Side-chain substitutions in a minibinder against a PhzF family protein

The target is a PhzF family phenazine biosynthesis protein from Bacteroidota.

Target sequence: MKTYIIDSFTDKPFKGNPAGVALVENDITEEKMQHIAHELGLSETAFVKHKKDNVYSIRFFSPLEEIPLCGHATLASAKVIFDEQDLDEIHFLTKSGVDLVTKKEDDFIAMEFPTYGTTPANAPQELLEALGIDEIVNAEYNKENNILLVEIADPQLLVDLTPDFVALKKSTNSISGVLVTSHSNNPEYDFQSRYFWPWVGTNEDPVTGATHTFLAPYWGKRKNLTKMKSFQASKRTGFMELQLLENGNLIIKGKAVSILEGSLTI

Starting binder sequence: MSKVEKYLENMEESLEYIMKSFEFNANFIIKEIEEAKKAGDEEKAEKLEKRLARHVKVHEKYMEYELEFFFKQLEKLIEEELQ

A model of the two together, with the target as the first chain:
Amino acid sequence: MKTYIIDSFTDKPFKGNPAGVALVENDITEEKMQHIAHELGLSETAFVKHKKDNVYSIRFFSPLEEIPLCGHATLASAKVIFDEQDLDEIHFLTKSGVDLVTKKEDDFIAMEFPTYGTTPANAPQELLEALGIDEIVNAEYNKENNILLVEIADPQLLVDLTPDFVALKKSTNSISGVLVTSHSNNPEYDFQSRYFWPWVGTNEDPVTGATHTFLAPYWGKRKNLTKMKSFQASKRTGFMELQLLENGNLIIKGKAVSILEGSLTI
Amino acid sequence: MSKVEKYLENMEESLEYIMKSFEFNANFIIKEIEEAKKAGDEEKAEKLEKRLARHVKVHEKYMEYELEFFFKQLEKLIEEELQ
Repeated sequence: MKTYIIDSFTDKPFKGNPAGVALVENDITEEKMQHIAHELGLSETAFVKHKKDNVYSIRFFSPLEEIPLCGHATLASAKVIFDEQDLDEIHFLTKSGVDLVTKKEDDFIAMEFPTYGTTPANAPQELLEALGIDEIVNAEYNKENNILLVEIADPQLLVDLTPDFVALKKSTNSISGVLVTSHSNNPEYDFQSRYFWPWVGTNEDPVTGATHTFLAPYWGKRKNLTKMKSFQASKRTGFMELQLLENGNLIIKGKAVSILEGSLTI
Repeated sequence: MSKVEKYLENMEESLEYIMKSFEFNANFIIKEIEEAKKAGDEEKAEKLEKRLARHVKVHEKYMEYELEFFFKQLEKLIEEELQ
């Protein structure tokens, strides 16, 4: 089984968000997919099987469970296929029947997602203390992802955050993650973010596509922009280009770098 | 509608959003101060009063930045429309 490690949302090795991609030729059990994902230990592994023409099936596994959708693993899977096939567009059919369309645009891979709103929310004192934040510009809640969005004024503070993840996990039990965002001091980017999700996943996700489904509308309204460049200021770093569409959807564009290609002996 | 007129409308909406966000977050901190005082927790009340002062300072600086950004963009747009 051909297997890859791809760094998504970056143009450099060892940056962005690493994803496993396994090209499945024969049917394998869900149990075997889960074991492979656990063994690889990446945030997600995609299992991709050719159906016909430019149509593929895709399934996503964390080390612990199957996930219904993963943006950075979809990007990684498209990177693998675009490198091996002369295609401009790929359709990934998920287990639930969702069609994830990816398009090649020079070095970028474009994906379209729905967008979501946010509503005013409180940032508890204990949560801010655990993050190392003295005060915020704003806090809002995204219902669809169960994520607290926290905007801070100082872009350097965002880069320098070293959360106490034990304290952060104890500070609340009502959210799946906290997304901290600011404007950027680098004029190449319109805003920056970091995503911490110790309640559900790892302490910090290096680059998160799914948060941009509400983060892009948030900044788009604030800055009066429909096209934006986002930087995720994790240790690995990552970036993406964003376009808000008139139909209410979001185009996320990212680059990816192939790191490892091999075969599973199983 | 001209680009300038559309920009002014959008600028007004953005400024209103920022002010509503400030008010919402300030009111949350004020309520937390009142609750701490009713509970007799003087240490928590003092910590929250300092947080409210920081909140005011953070928004003061943020508004200065946003106004400077909006006026620079508006000046550029006006120059373009006078062509």

All structures and binding outcomes here are computed predictions, not measurements.

Q: In what direction, if any, does Asn25Gln move predicted binding?

A: Upward. On the binder's first helix, Asn25 hydrogen-bonds to target Asn138. Glutamine keeps that bond, adds hydrogen bonds to the backbone of target Ala121 and Ala139, and packs against Asn138 and Ala139. Its extra methylene probably brings the amide within reach of that backbone. Other contacts shift too, with binder Phe70 settling against target Lys223. This variant becomes the working design.

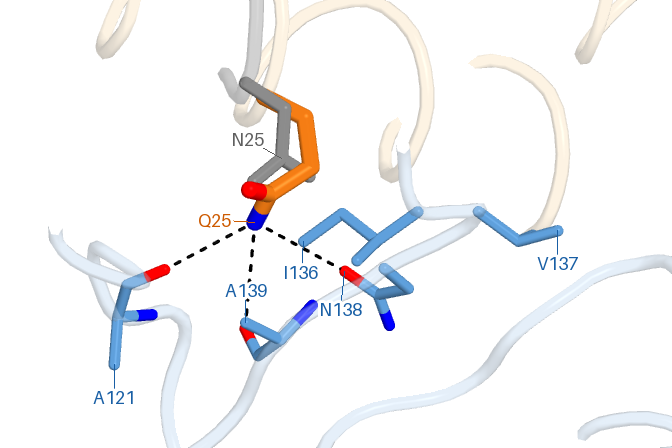
Asn25Gln, with the old side chain in gray, the new one in orange, and target residues including Ala121, Asn138 and Ala139 in blue. These views use one predicted model apiece and draw its polar contacts as dashes; only those that persist from model to model count as bonds in the text.

Q: Is predicted binding lower or higher after Arg51Glu?

A: Much lower. Arg51, on the binder's second helix, forms a salt bridge with target Glu135. With glutamate there, the binder cannot be placed reliably on the target. A likely cause is that an attraction becomes a repulsion between negative charges. The working design keeps Arg51.

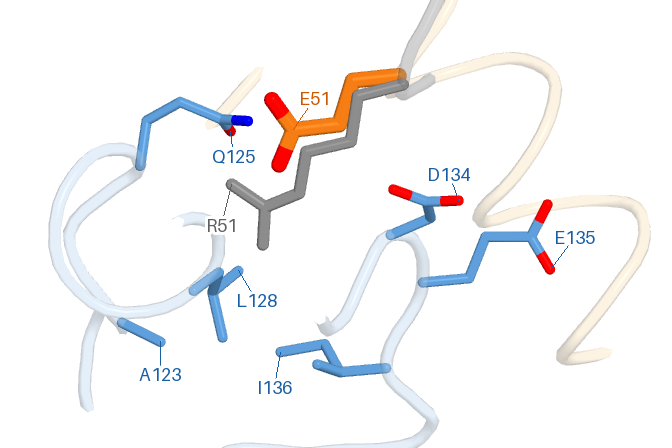
Arg51Glu, shown with target Gln125, Asp134 and Glu135.

Q: Is the Gln25Phe variant expected to bind better than the working design, worse, or the same?

A: Far worse. Glutamine's bonds to target Ala121, Asn138 and Ala139 give way to a model with no dependable binding arrangement. A phenyl ring cannot replace the amide's hydrogen bonds and may be too bulky for this spot. Gln25 stays.

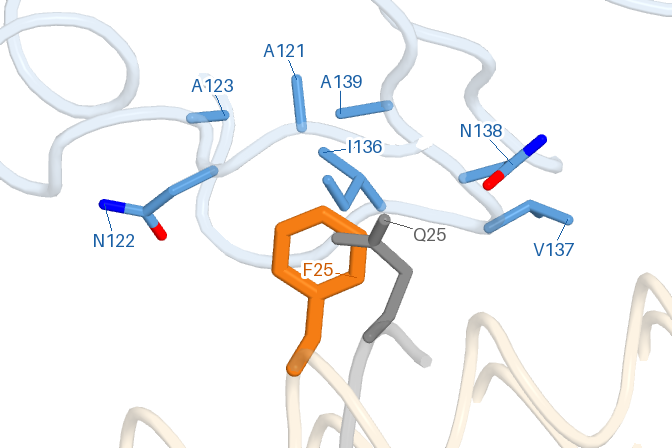
Gln25Phe beside target Ala121, Asn138 and Ala139.

Q: Would passing over Ser21His mean missing a better binder?

A: No, predicted binding declines. Ser21, on the binder's first helix, rests against target Asn138. Histidine hydrogen-bonds to target Asn138, Glu140 and Arg222 and packs against Asn138 and Tyr218, so the contacts alone do not explain the decline. Fitting a larger side chain here may cost more than the new bonds repay. Serine is retained.

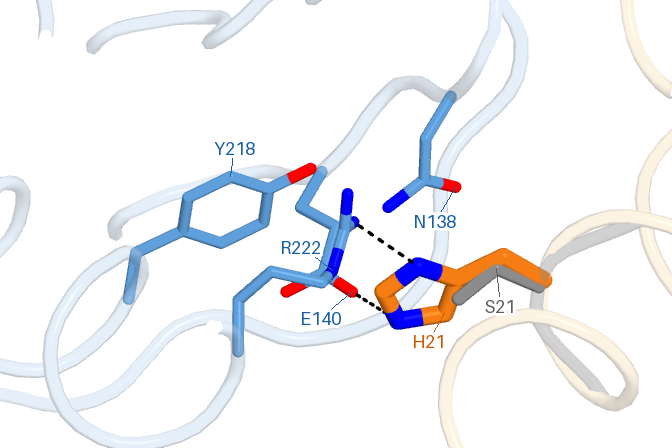
Ser21His among target Asn138, Glu140, Tyr218 and Arg222.

Q: What is the computed binding outcome of Gln25Trp?

A: A large reduction. Where glutamine bonds to target Asn138 and the nearby backbone, tryptophan leaves the binder's position uncertain. Its ring can donate a hydrogen bond, but is probably too large and rigid to stand in for a flexible amide. The substitution is set aside.

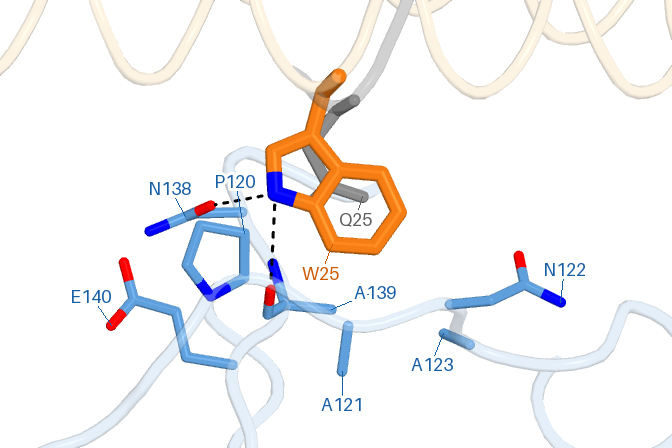
Gln25Trp with target Pro120, Ala121, Asn138 and Ala139.

Q: Which way, if at all, does Phe69Ile move modelled binding?

A: It stays about where it is. Phe69, on the binder's second helix, lies against target Lys223, whereas isoleucine only grazes target His183. Binder Phe70 also loses touch with Lys223, and binder Ser14 switches its hydrogen bond from the backbone of target Lys221 to that of Arg222. The ring at position 69 seems dispensable, but with no clear gain the working design keeps it.

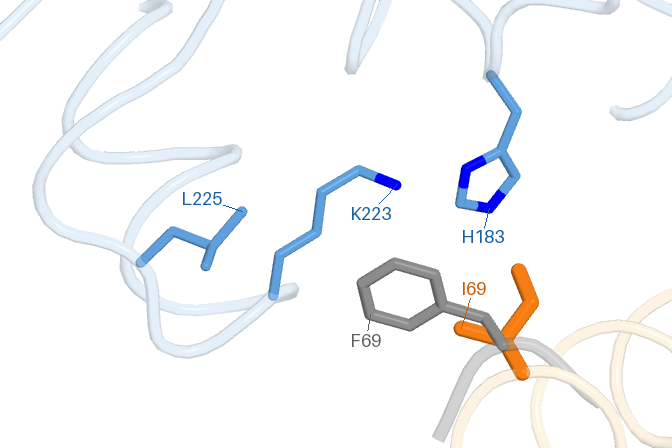
Phe69Ile near target His183, Lys223 and Leu225.

Q: Does Ile29Ser leave predicted binding lower or higher?

A: Far lower. Ile29, on the binder's first helix, only brushes target Glu135, and serine makes no consistent target contact. Elsewhere, binder Arg51 and His55 lose their salt bridge and hydrogen bond to Glu135, and binder Tyr62 comes away from target His183. The hydrophobic isoleucine may support the binder's own packing, holding the second helix in position. Ile29 stays.

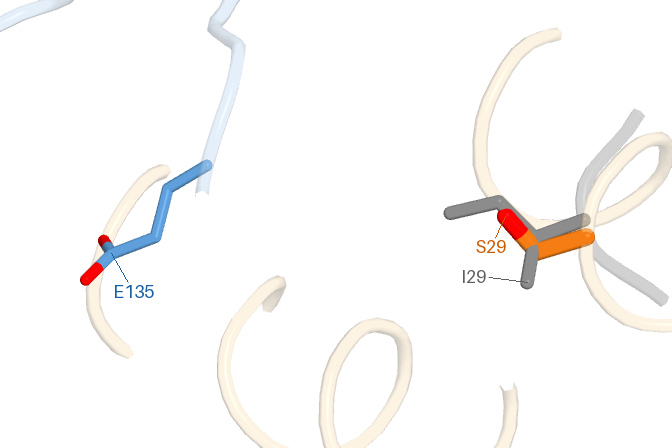
Ile29Ser, shown with target Glu135.

Q: Against the working design, is Gln25Leu predicted to be better, worse, or the same?

A: Worse. Leucine packs against target Ile136 but gives up glutamine's hydrogen bonds to target Ala121, Asn138 and Ala139. Being near glutamine in size, it may fit more easily than the aromatic rings, which would explain the milder loss. Both size and polarity appear to matter, and glutamine remains.

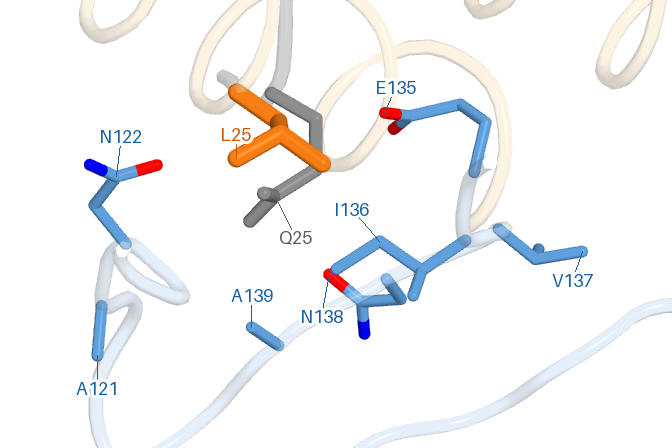
Gln25Leu alongside target Ala121, Ile136, Asn138 and Ala139.

Q: Would leaving out Asn10Ser mean missing a better binder?

A: No, it is predicted to bind about the same. Asn10, early in the binder's first helix, touches target Asn224. Serine keeps that contact and adds a hydrogen bond to it, while binder contacts with target Lys221 and Lys223 are lost elsewhere. These changes may roughly cancel. The working design keeps Asn10.

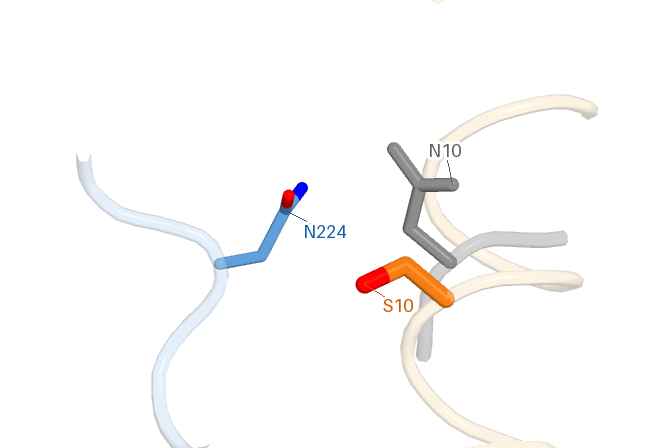
Asn10Ser next to target Asn224.

Q: What is the predicted outcome for binding of Tyr65His?

A: An improvement. Tyrosine and histidine both pack against target His183 from the binder's second helix. The added contact is elsewhere, between binder Phe69 and target Leu225. A smaller ring may let this part of the helix settle more comfortably, though the contacts do not establish why it helps. His65 joins Gln25 in the working design.

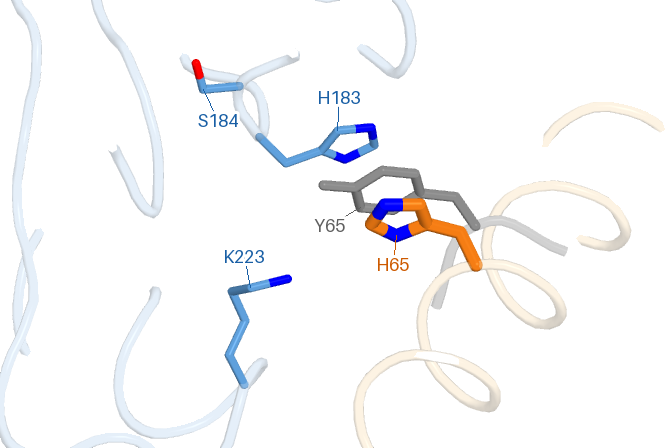
Tyr65His with target His183, Ser184 and Lys223.

Q: In what direction, if any, does Ser21Leu shift computed binding?

A: Sharply downward. In the current working design, Ser21 touches target Asn138 and hydrogen-bonds to target Arg222. Leucine keeps the former contact but cannot make the bond, and binder Tyr17, a helical turn away, loses its packing against target Glu140 and Tyr218. Together with the histidine step, this suggests that the position suits a small polar side chain. Ser21 stays.

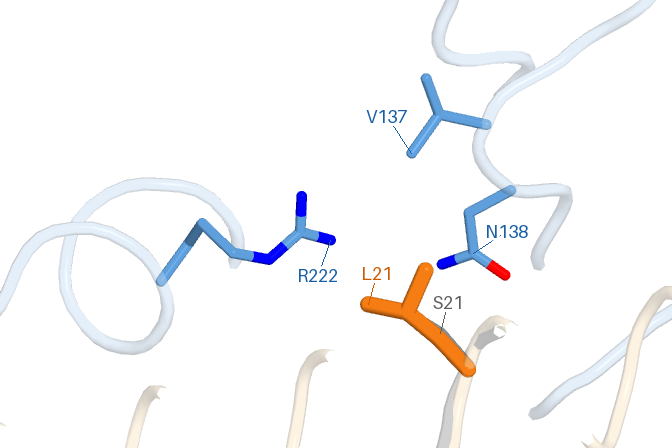
Ser21Leu beside target Val137, Asn138 and Arg222.

Q: After Tyr7Ser, is binding expected to be lower or higher?

A: Much lower. Tyr7, near the start of the binder's first helix, makes only glancing contact with target Asn224, and serine has no lasting contact. Binder Ser14 and Ser21 lose hydrogen bonds to the target's Lys221 backbone and Arg222, respectively, and binder Glu66 loses its salt bridge to target Lys223. The ring may help seat the binder against this whole stretch. Tyrosine is retained.

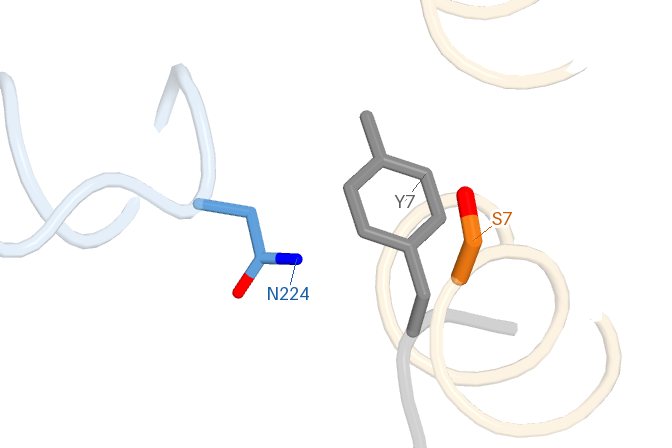
Tyr7Ser, shown with target Asn224.

Q: With His65 now in place, is Gln25Phe modelled as better than the working design, worse, or the same?

A: Far worse again. Here glutamine hydrogen-bonds to the backbone of target Ala121 and leans on target Asn138, while phenylalanine yields no trustworthy model of the complex. The substitution at position 65 does not appear to make a ring any more tolerable, so Gln25 stays.

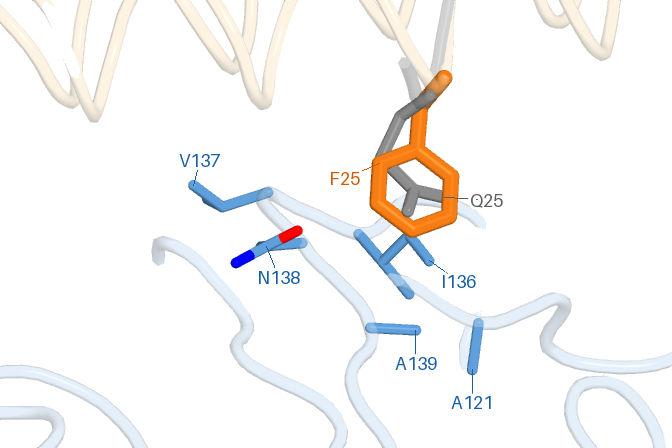
Gln25Phe in the His65 design, with target Ala121, Asn138 and Ala139.

Q: Would skipping His55Phe mean missing a better binder?

A: Yes, it is predicted to bind better. His55, on the binder's second helix, packs against target Glu135 and hydrogen-bonds to it and to the backbone of target Ile136. Phenylalanine gives up those bonds and only lightly touches target Ile136 and Val137. Meanwhile, binder Glu32 gains a hydrogen bond to the backbone of target Gln125, though it also nears the like-charged target Glu126. A nonpolar ring may be easier to bury beside hydrophobic neighbours, but the contacts do not clearly explain the gain. Phe55 is carried forward.

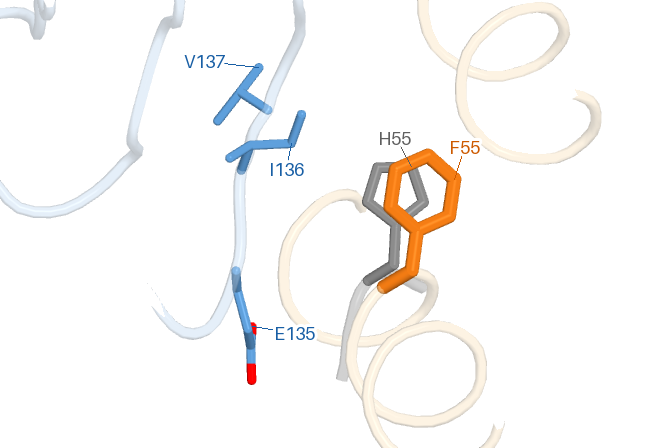
His55Phe near target Glu135, Ile136 and Val137.

Q: What is the modelled binding outcome of Tyr17Arg?

A: A large reduction. From the binder's first helix, Tyr17 hydrogen-bonds to target Glu140 and packs against Glu140, Tyr218, Lys221 and Arg222. Arginine engages only Lys221, through packing and a backbone hydrogen bond, and binder Ser21 loses its bond to Arg222. Losing the broad ring probably hurts, as may adding positive charge beside lysine and arginine. Tyr17 stays.

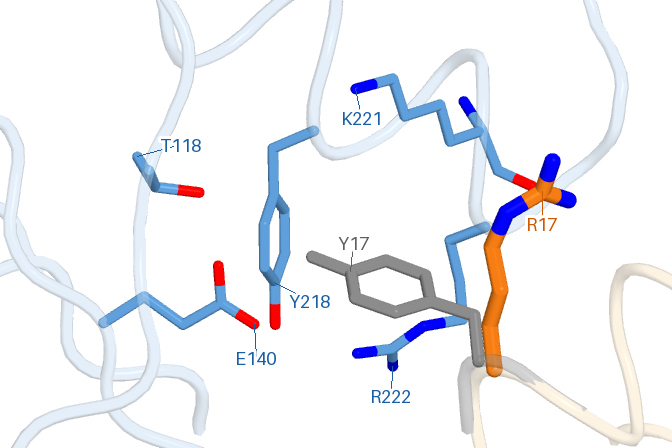
Tyr17Arg among target Glu140, Tyr218, Lys221 and Arg222.

The best design overall carries Asn25Gln, Tyr65His and His55Phe. It is predicted to bind far better than the starting design, and its interface is modelled with confidence.

Final binder sequence: MSKVEKYLENMEESLEYIMKSFEFQANFIIKEIEEAKKAGDEEKAEKLEKRLARFVKVHEKYMEHELEFFFKQLEKLIEEELQ

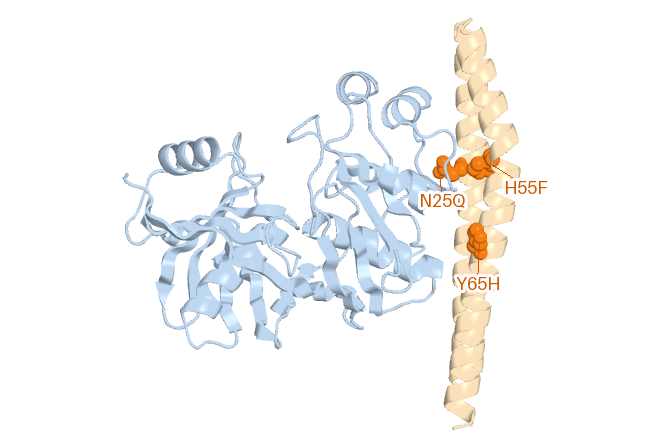
The final complex, with the target in pale blue, the binder in pale orange, and the substituted side chains as orange spheres.

On the binder's first helix, the predictions favor glutamine at position 25, reaching target Asn138 and the backbone of Ala121 and Ala139. They also favor a small polar serine at 21, next to target Asn138 and Arg222, and tyrosine at 17, spanning target Glu140, Tyr218, Lys221 and Arg222. Binder Tyr7 and Ile29 seem to need their bulk despite limited direct contact.

On the second helix, they favor phenylalanine over histidine at 55, histidine over tyrosine at 65, and arginine over glutamate at 51. Positive side chains face an acidic stretch of the target: in the final model, binder Lys44, Lys47 and Arg54 pair with target Glu126, Glu129 and Glu135, while binder Arg51 now contacts target Gln125 and Leu128. Binder Tyr62 also hydrogen-bonds to target Glu151 and Arg222, though no step tests it or positions 44, 47 and 54. Positions 10 and 69 each tolerate the one alternative tried.

The predictions argue against aromatic or hydrophobic residues at binder position 25, larger ones at 21, arginine at 17, negative charge at 51, and shrinking 7 or 29 to serine. Nor do they reward hydrogen bonds for their own sake: His21 adds them and fares worse, while Phe55 gives them up and fares better.